The target was ribonuclease VapC from Opitutae, a member of a family best known as the toxins of bacterial toxin-antitoxin systems. The site was a patch of helices and loops with exposed hydrophobic side chains and several charged ones, and the binder was a nanobody. All structures and binding outcomes here came from computed models of the complex, and none was measured.

Target sequence, which may be one domain of the protein: MKYLLDTHAAVWALEESPHLSPRVRDLILDRSPADFVIADVTILEVACLIRSSRLPRKEDPVARLEKLCALFLPVRITTQIAWRAASLDWAHRDPADRLICATALEHDLILVTRARKITEWGAVPVFIVFYVKKFSLCFASH

Starting nanobody: QVQLVESGGGLVQAEGSLRLSCLVSGDILVIFGMGWYRQAPGKQREFVARILWNNYTKYADSVRGRFTISKDNSKKTLYLQMGSLQPEDTAVYYCRLELRDSYWGQGTQVTVSS

Modelled complex:
Amino acid sequence: MKYLLDTHAAVWALEESPHLSPRVRDLILDRSPADFVIADVTILEVACLIRSSRLPRKEDPVARLEKLCALFLPVRITTQIAWRAASLDWAHRDPADRLICATALEHDLILVTRARKITEWGAVPVFIVFYVKKFSLCFASH
Amino acid sequence: QVQLVESGGGLVQAEGSLRLSCLVSGDILVIFGMGWYRQAPGKQREFVARILWNNYTKYADSVRGRFTISKDNSKKTLYLQMGSLQPEDTAVYYCRLELRDSYWGQGTQVTVSS
């Protein structure tokens, strides 16, 4: 395990975006599937995106979530991760972002993200994902 | 249980073409990636081509422009179209399936005569 995908990065990889930055494409092309994981909370966040119609409903929602977890191994929220998430010296209160960052810290993972609040906080090693703005990507905000 | 069956190998003249197939069987929800590797006598197994679930592809420099990897998800089949074949392409070609674990086929012999 080396890279933790945040929710937007996981959805972006799943959706086969043709406009991923060359950095992200090269990262995925050069690595084993064992190097990529998601946090448990990302499963809920993707489910919310499906429910709100921000992702196409091409198939049964539960089956799609199962494919996500088969593609990227979910890392369980442990008592250590829960305590770290609660204890982060960070003003940002979003529980999902705190759990994702705590998961990255407990497992020494590099977080794949475009979230400015995470990159500006600077407490987690990051691989920054940039959208190719030329084609107006469908992911708006957190 | 996952099984991979390669086919399409054989003997071909230099500058010829072959198409390899790899049939994937088993109860699999999604495949991270698939690839072709080859092993010539007395050499280590080497990377040839890889295709990911999102259709991104990568090729070894020695085959770029001559080989094309593709997949058909409905048939659970991986392909390698090999063109402009040279004697140096002679090897056993292996299909690889990438889930959390890697799975390998038994290989198919490709022999290119001059």

Residues were numbered sequentially along each chain, without an antibody numbering scheme. At the start, the binder's CDR1 lay against target residues Glu66, Lys67, Ala70 and Leu71 and reached across to Ile28 and Pro33. CDR2 covered target residues from Ala13 to Arg31, while CDR3 touched Pro33, Cys69 and Leu73. A script chose the replacements, all in the binder, and applied them to the running best.

The first design carried Asn54Ser in CDR2, which was predicted to destabilize the complex. Asn54 had rested against the target's Glu16, whereas the shorter serine found no steady partner. Binder Tyr56 also lost target Leu20, though Arg50 gained packing on target Leu29. In this pose, serine was probably too short to reach the surface. The starting design remained the running best.

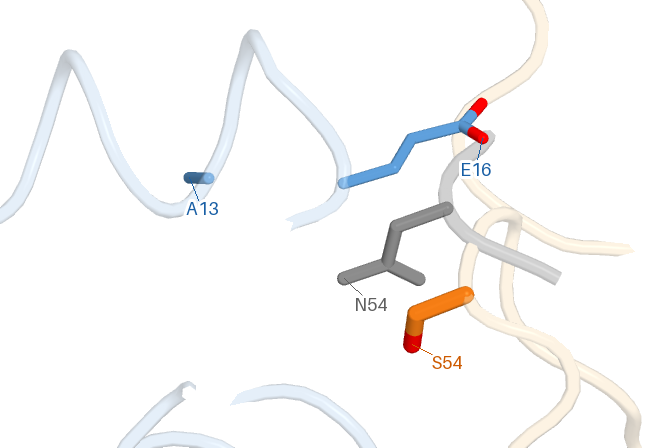
Asn54Ser near target Ala13 and Glu16, with the old side chain in gray, the new one in orange and target residues in blue. Each close-up shows one of several predicted models, with close polar atoms joined by dashes; the text counts only contacts that most of the models share.

Leu29Met, Val30Ile and Phe32Glu came together in CDR1, and the predicted destabilization was large, leaving no reliable binding pose. Binder Leu29 had touched target Glu66, Val30 had lain on Lys67, Ala70 and Leu71, and Phe32 on Ile28, Pro33 and Leu71. Putting a carboxylate where a ring had covered hydrophobic residues was a plausible cause, but the three replacements were not separated. None was kept.

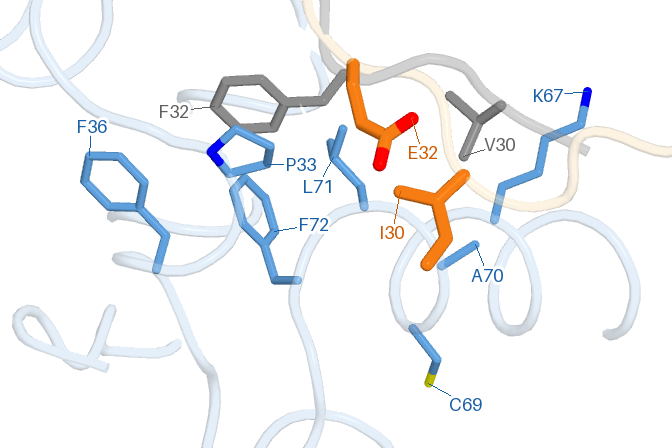
Phe32Glu and Val30Ile laid onto the earlier pose, near target Pro33, Lys67, Ala70 and Leu71.

Asn54Tyr was predicted to stabilize the complex. In place of asparagine's contact with target Glu16, the tyrosine packed against target Arg25 and hydrogen-bonded to its backbone. A long ring with a hydroxyl at the tip apparently suited that reach. Binder Trp53 picked up Glu16 and binder Leu29 gained target Lys67, although Tyr56 lost target Leu20. This became the running best.

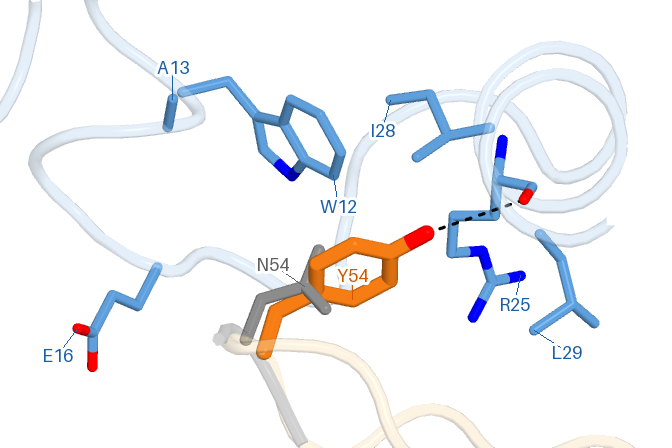
Asn54Tyr with target Glu16, Arg25, Ile28 and Leu29.

With Gly33Trp in CDR1, the model predicted a less stable complex. Glycine had made no steady contact, and the indole now lay on target Ile28, Ser32, Pro33 and Phe36. The pose shifted, however, and the binder's Leu29, Val30 and Phe32 lost the target's Lys67, Ala70 and Ile28, respectively. The new packing seemed to cost more than it returned, and glycine stayed.

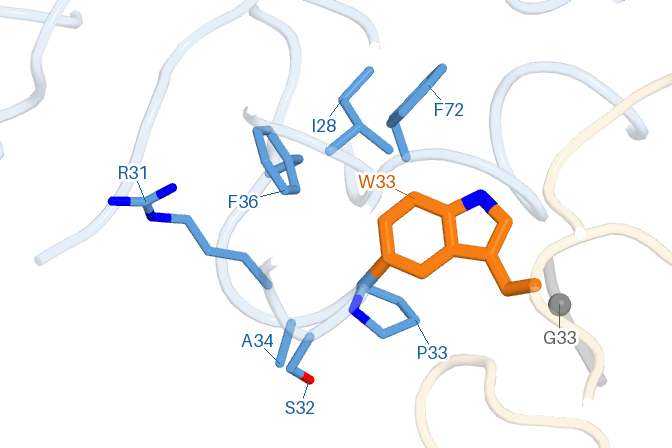
Gly33Trp among target Ile28, Ser32, Pro33 and Phe36.

Trp53Ile in CDR2 was predicted to destabilize the complex severely, and no dependable pose emerged. Trp53 had spanned target Ala13, Glu16, Ile28, Leu71 and Phe72 while hydrogen-bonding to the Ala13 backbone. Isoleucine is much smaller and has no side-chain donor, so it presumably left this hydrophobic patch poorly covered. The replacement was dropped.

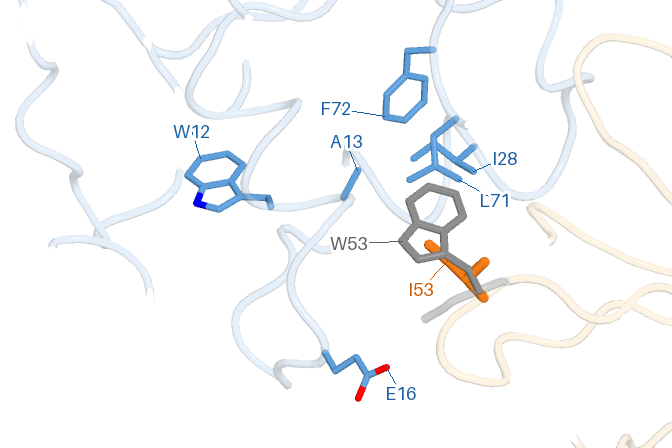
Trp53Ile beside target Ala13, Glu16, Ile28, Leu71 and Phe72.

Glu98Gln, in CDR3, brought a large predicted destabilization as well, again without a trustworthy pose. Glu98 had only grazed target Pro33, so its contacts did not explain the result. Glutamine keeps roughly the same shape but removes the charge, which may have mattered within the nanobody itself. Glu98 was retained.

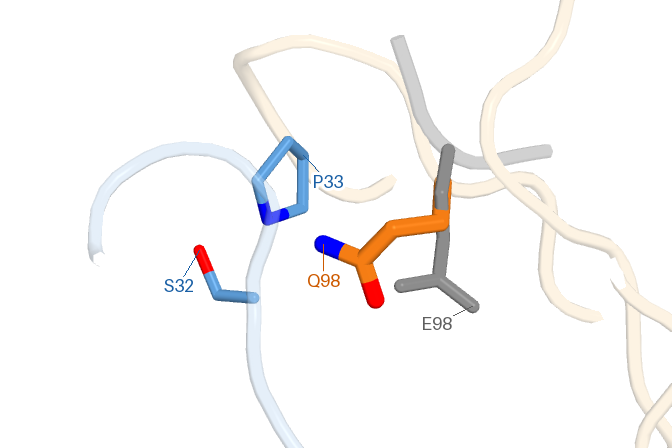
Glu98Gln next to target Ser32 and Pro33.

A design combining Leu29Phe, Tyr54Asn and Lys58Arg was predicted to be far less stable in complex. Binder Phe29 kept target Glu66 and traded Lys67 for Ala70. Arg58 preserved the lysine's packing on target Leu29 and its salt bridge to Asp30. Asn54 gave up the tyrosine's hold on target Arg25 and only brushed Pro18 and Leu20. Binder Tyr56 gained those two residues, while Trp53 lost target Glu16. Losing Arg25 fitted the earlier comparison of asparagine with tyrosine, but the size of the drop could not be assigned to any one replacement. The running best was unchanged.

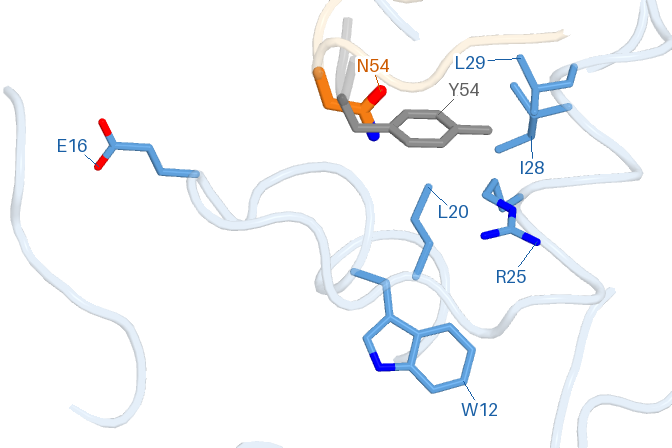
Tyr54Asn with target Glu16, Leu20 and Arg25.

Tyr54Trp was predicted to destabilize the complex. The indole settled on target Glu16 and Ile28, abandoning both the packing on Arg25 and the hydrogen bond to its backbone. This suggested that tyrosine's advantage in this pose lay in its shape and hydroxyl, since a larger aromatic ring did not reproduce it. Tyr54 stayed.

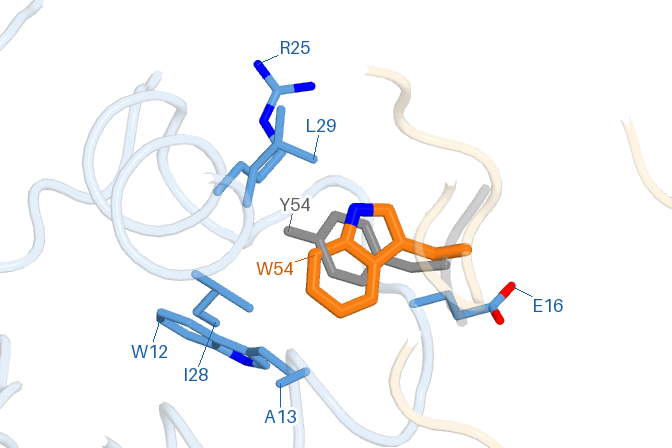
Tyr54Trp among target Glu16, Arg25 and Ile28.

For Arg50Asp in CDR2, the prediction was a sharply destabilized complex that could not be placed with confidence. Arg50 had hydrogen-bonded to the backbone of target Ile28, Leu29 and Arg31. A guanidinium group is well suited to a cluster of backbone carbonyls. Aspartate is short, cannot donate to them and would bring negative charge near target Asp30, any of which could have contributed. Arginine was kept.

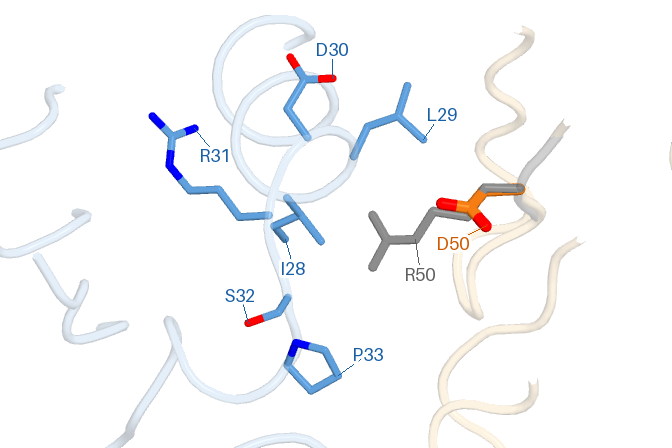
Arg50Asp laid onto the earlier pose, beside target Ile28, Leu29, Asp30 and Arg31.

Gly33Trp, Trp53Ile and Asn55Thr, made together, were predicted to stabilize the complex greatly. The pose shifted, and Trp33 filled the space beside glycine's former position, packing on target Ile28, Pro33, Phe36, Leu71 and Phe72 and hydrogen-bonding to the Leu71 backbone. It thus took over much of the old Trp53 patch. Ile53 lay on target Leu14, Glu16 and Leu71. Where Asn55 had made no steady contact, Thr55 hydrogen-bonded to target Glu16, as did the binder backbone at positions 53, 54 and 55. Binder Phe32 gained target Lys67 and Leu52 gained Leu71, while binder Leu29 lost Lys67 and Val30 lost Ala70 and Leu71.

Gly33Trp and Trp53Ile had each been unfavorable alone. A reasonable inference was that the patch needed one tryptophan but accommodated two poorly, and that supplying it from CDR1 freed CDR2 to wrap around target Glu16. This design could not apportion the gain among its replacements, and all three passed into the new running best.

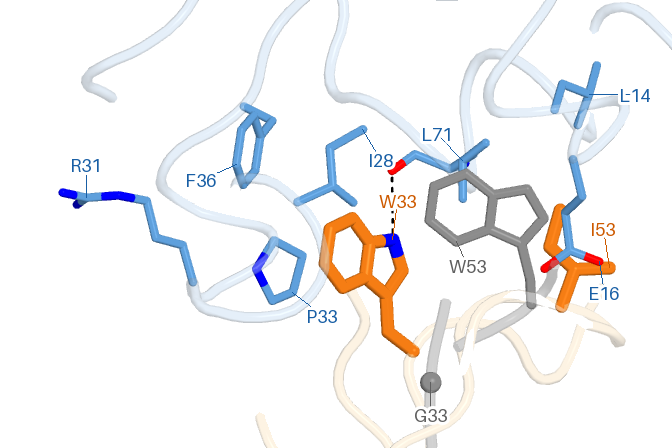
Trp53Ile and Gly33Trp with target Leu14, Glu16, Ile28, Pro33, Phe36 and Leu71.

Tyr54Ser gave a predicted stabilization. In the shifted pose, Tyr54 no longer engaged target Arg25 and contributed only a main-chain hydrogen bond to Glu16, which serine preserved. The contacts therefore did not explain the gain, though a small polar residue may have suited the loop better than an idle ring. Serine had been unfavorable here in the original pose, so the position's preference apparently depended on how the loop sat. Ser54 joined the running best.

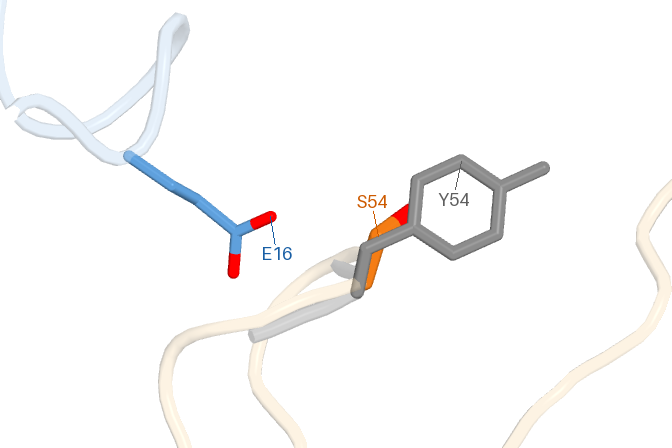
Tyr54Ser beside target Glu16.

Arg50Tyr was predicted to destabilize the complex. Tyrosine packed on target Leu29 but lost arginine's hydrogen bonds to the Leu29 and Arg31 backbone. Binder Lys58 also stopped packing on target Asp30, while Trp33 gained Ser32. As with aspartate, the likely shortcoming was the lack of a long donor able to serve several carbonyls. Arg50 stayed.

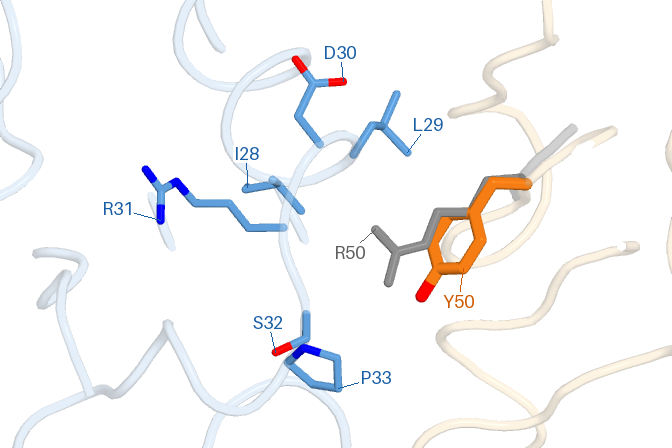
Arg50Tyr near target Leu29, Asp30 and Arg31.

Thr57Val in CDR2 left the predicted stability essentially unchanged. Both residues made only glancing contact with target Leu29. They are nearly the same shape, and threonine's hydroxyl seemed to do little at the interface. The running best kept Thr57.

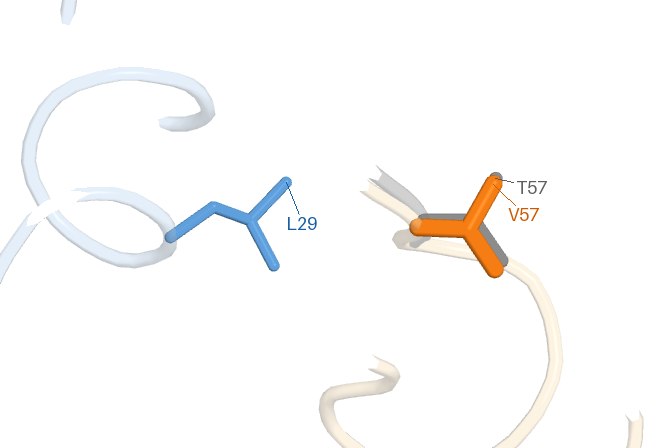
Thr57Val next to target Leu29.

The model expected Glu98Thr to destabilize the complex. Threonine still packed on target Pro33, but binder Arg50 lost its hydrogen bond to the target's Arg31 backbone. Together with the glutamine result, this hinted that the carboxylate helped to position Arg50, although no such link was shown directly. Glu98 remained.

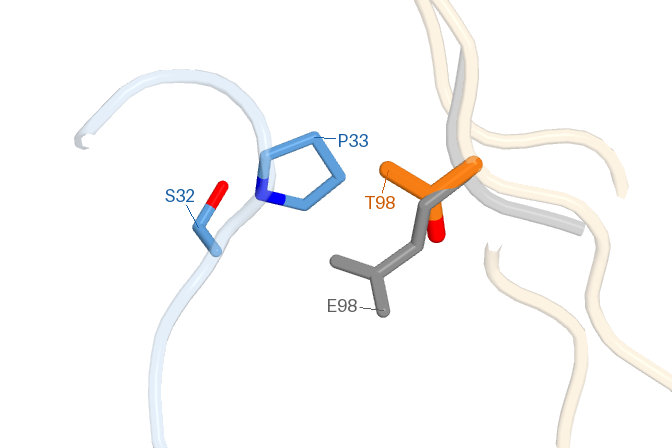
Glu98Thr beside target Ser32 and Pro33.

Thr55Asn, a return to the starting residue, was predicted to destabilize the complex strongly. Thr55 had hydrogen-bonded to target Glu16 through its main chain, whereas asparagine made no steady contact. The pose shifted and binder Trp33 lost target Ile28 and Pro33. Binder Phe32 traded target Lys67 for Ile28, and the binder's Leu29 and Val30 regained their earlier contacts with Lys67 and Leu71. This single replacement isolated the importance of Thr55, whose branched side chain probably held the loop in shape around Glu16. Threonine was kept.

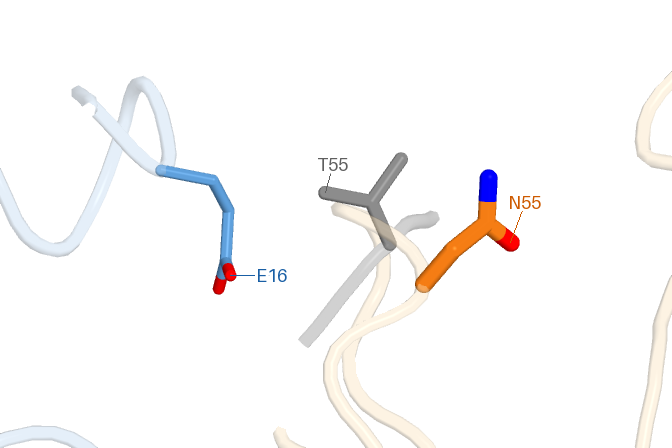
Thr55Asn near target Glu16.

Ile53Lys led to a predicted destabilization. Lysine kept the main-chain hydrogen bond and packing with target Glu16, but lost isoleucine's contacts with Leu14 and Leu71. Despite the nearby acid, no salt bridge appeared, so hydrophobic packing seemed more valuable here than a complementary charge. Ile53 stayed.

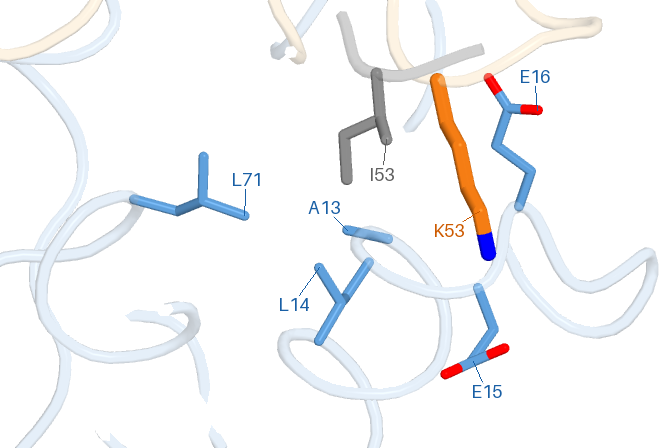
Ile53Lys with target Leu14, Glu16 and Leu71.

The best design overall carried Gly33Trp, Trp53Ile, Asn54Ser and Asn55Thr relative to the start. It was predicted to form a far more stable complex, with a confidently modelled interface.

Final nanobody: QVQLVESGGGLVQAEGSLRLSCLVSGDILVIFWMGWYRQAPGKQREFVARILISTYTKYADSVRGRFTISKDNSKKTLYLQMGSLQPEDTAVYYCRLELRDSYWGQGTQVTVSS

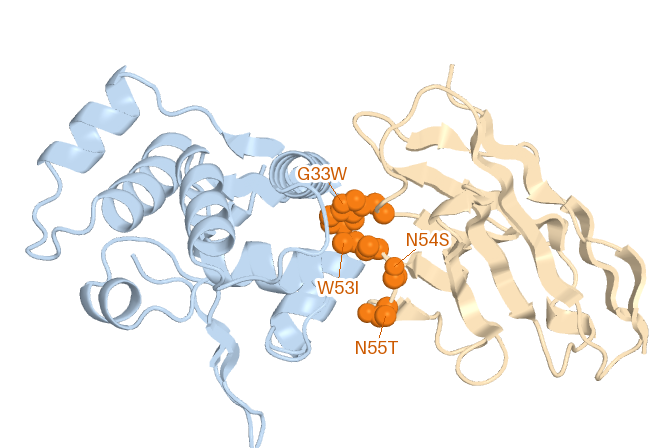
The whole final complex, with the target in pale blue, the binder in pale orange and side chains that differ from the start as orange spheres.

The predictions favored a single tryptophan on the target's hydrophobic patch of Ile28, Pro33, Phe36, Leu71 and Phe72, best supplied from binder position 33 and flanked by Phe32, Leu52 and a hydrophobic Ile53. They favored a CDR2 whose backbone from positions 53 to 56 gripped target Glu16, with a small serine at 54, threonine at 55 and Tyr56 lying across target Leu20, Arg25 and Leu29. On the polar side, the best models had binder Arg50 donating to the backbone of target Leu29 and Arg31, Lys58 pairing with target Asp30, and glutamate at binder position 98 despite its modest contact.

The predictions disfavored removing Trp53 without another tryptophan to cover the patch, and adding Trp33 while Trp53 was still present. They also argued against lysine at 53, asparagine at 55 in the final pose, the tested replacements of Arg50 and Glu98 and, less certainly, an acid at 32. Preferences at positions 33, 53 and 54 changed with their neighbors, so the models favored choosing these residues together.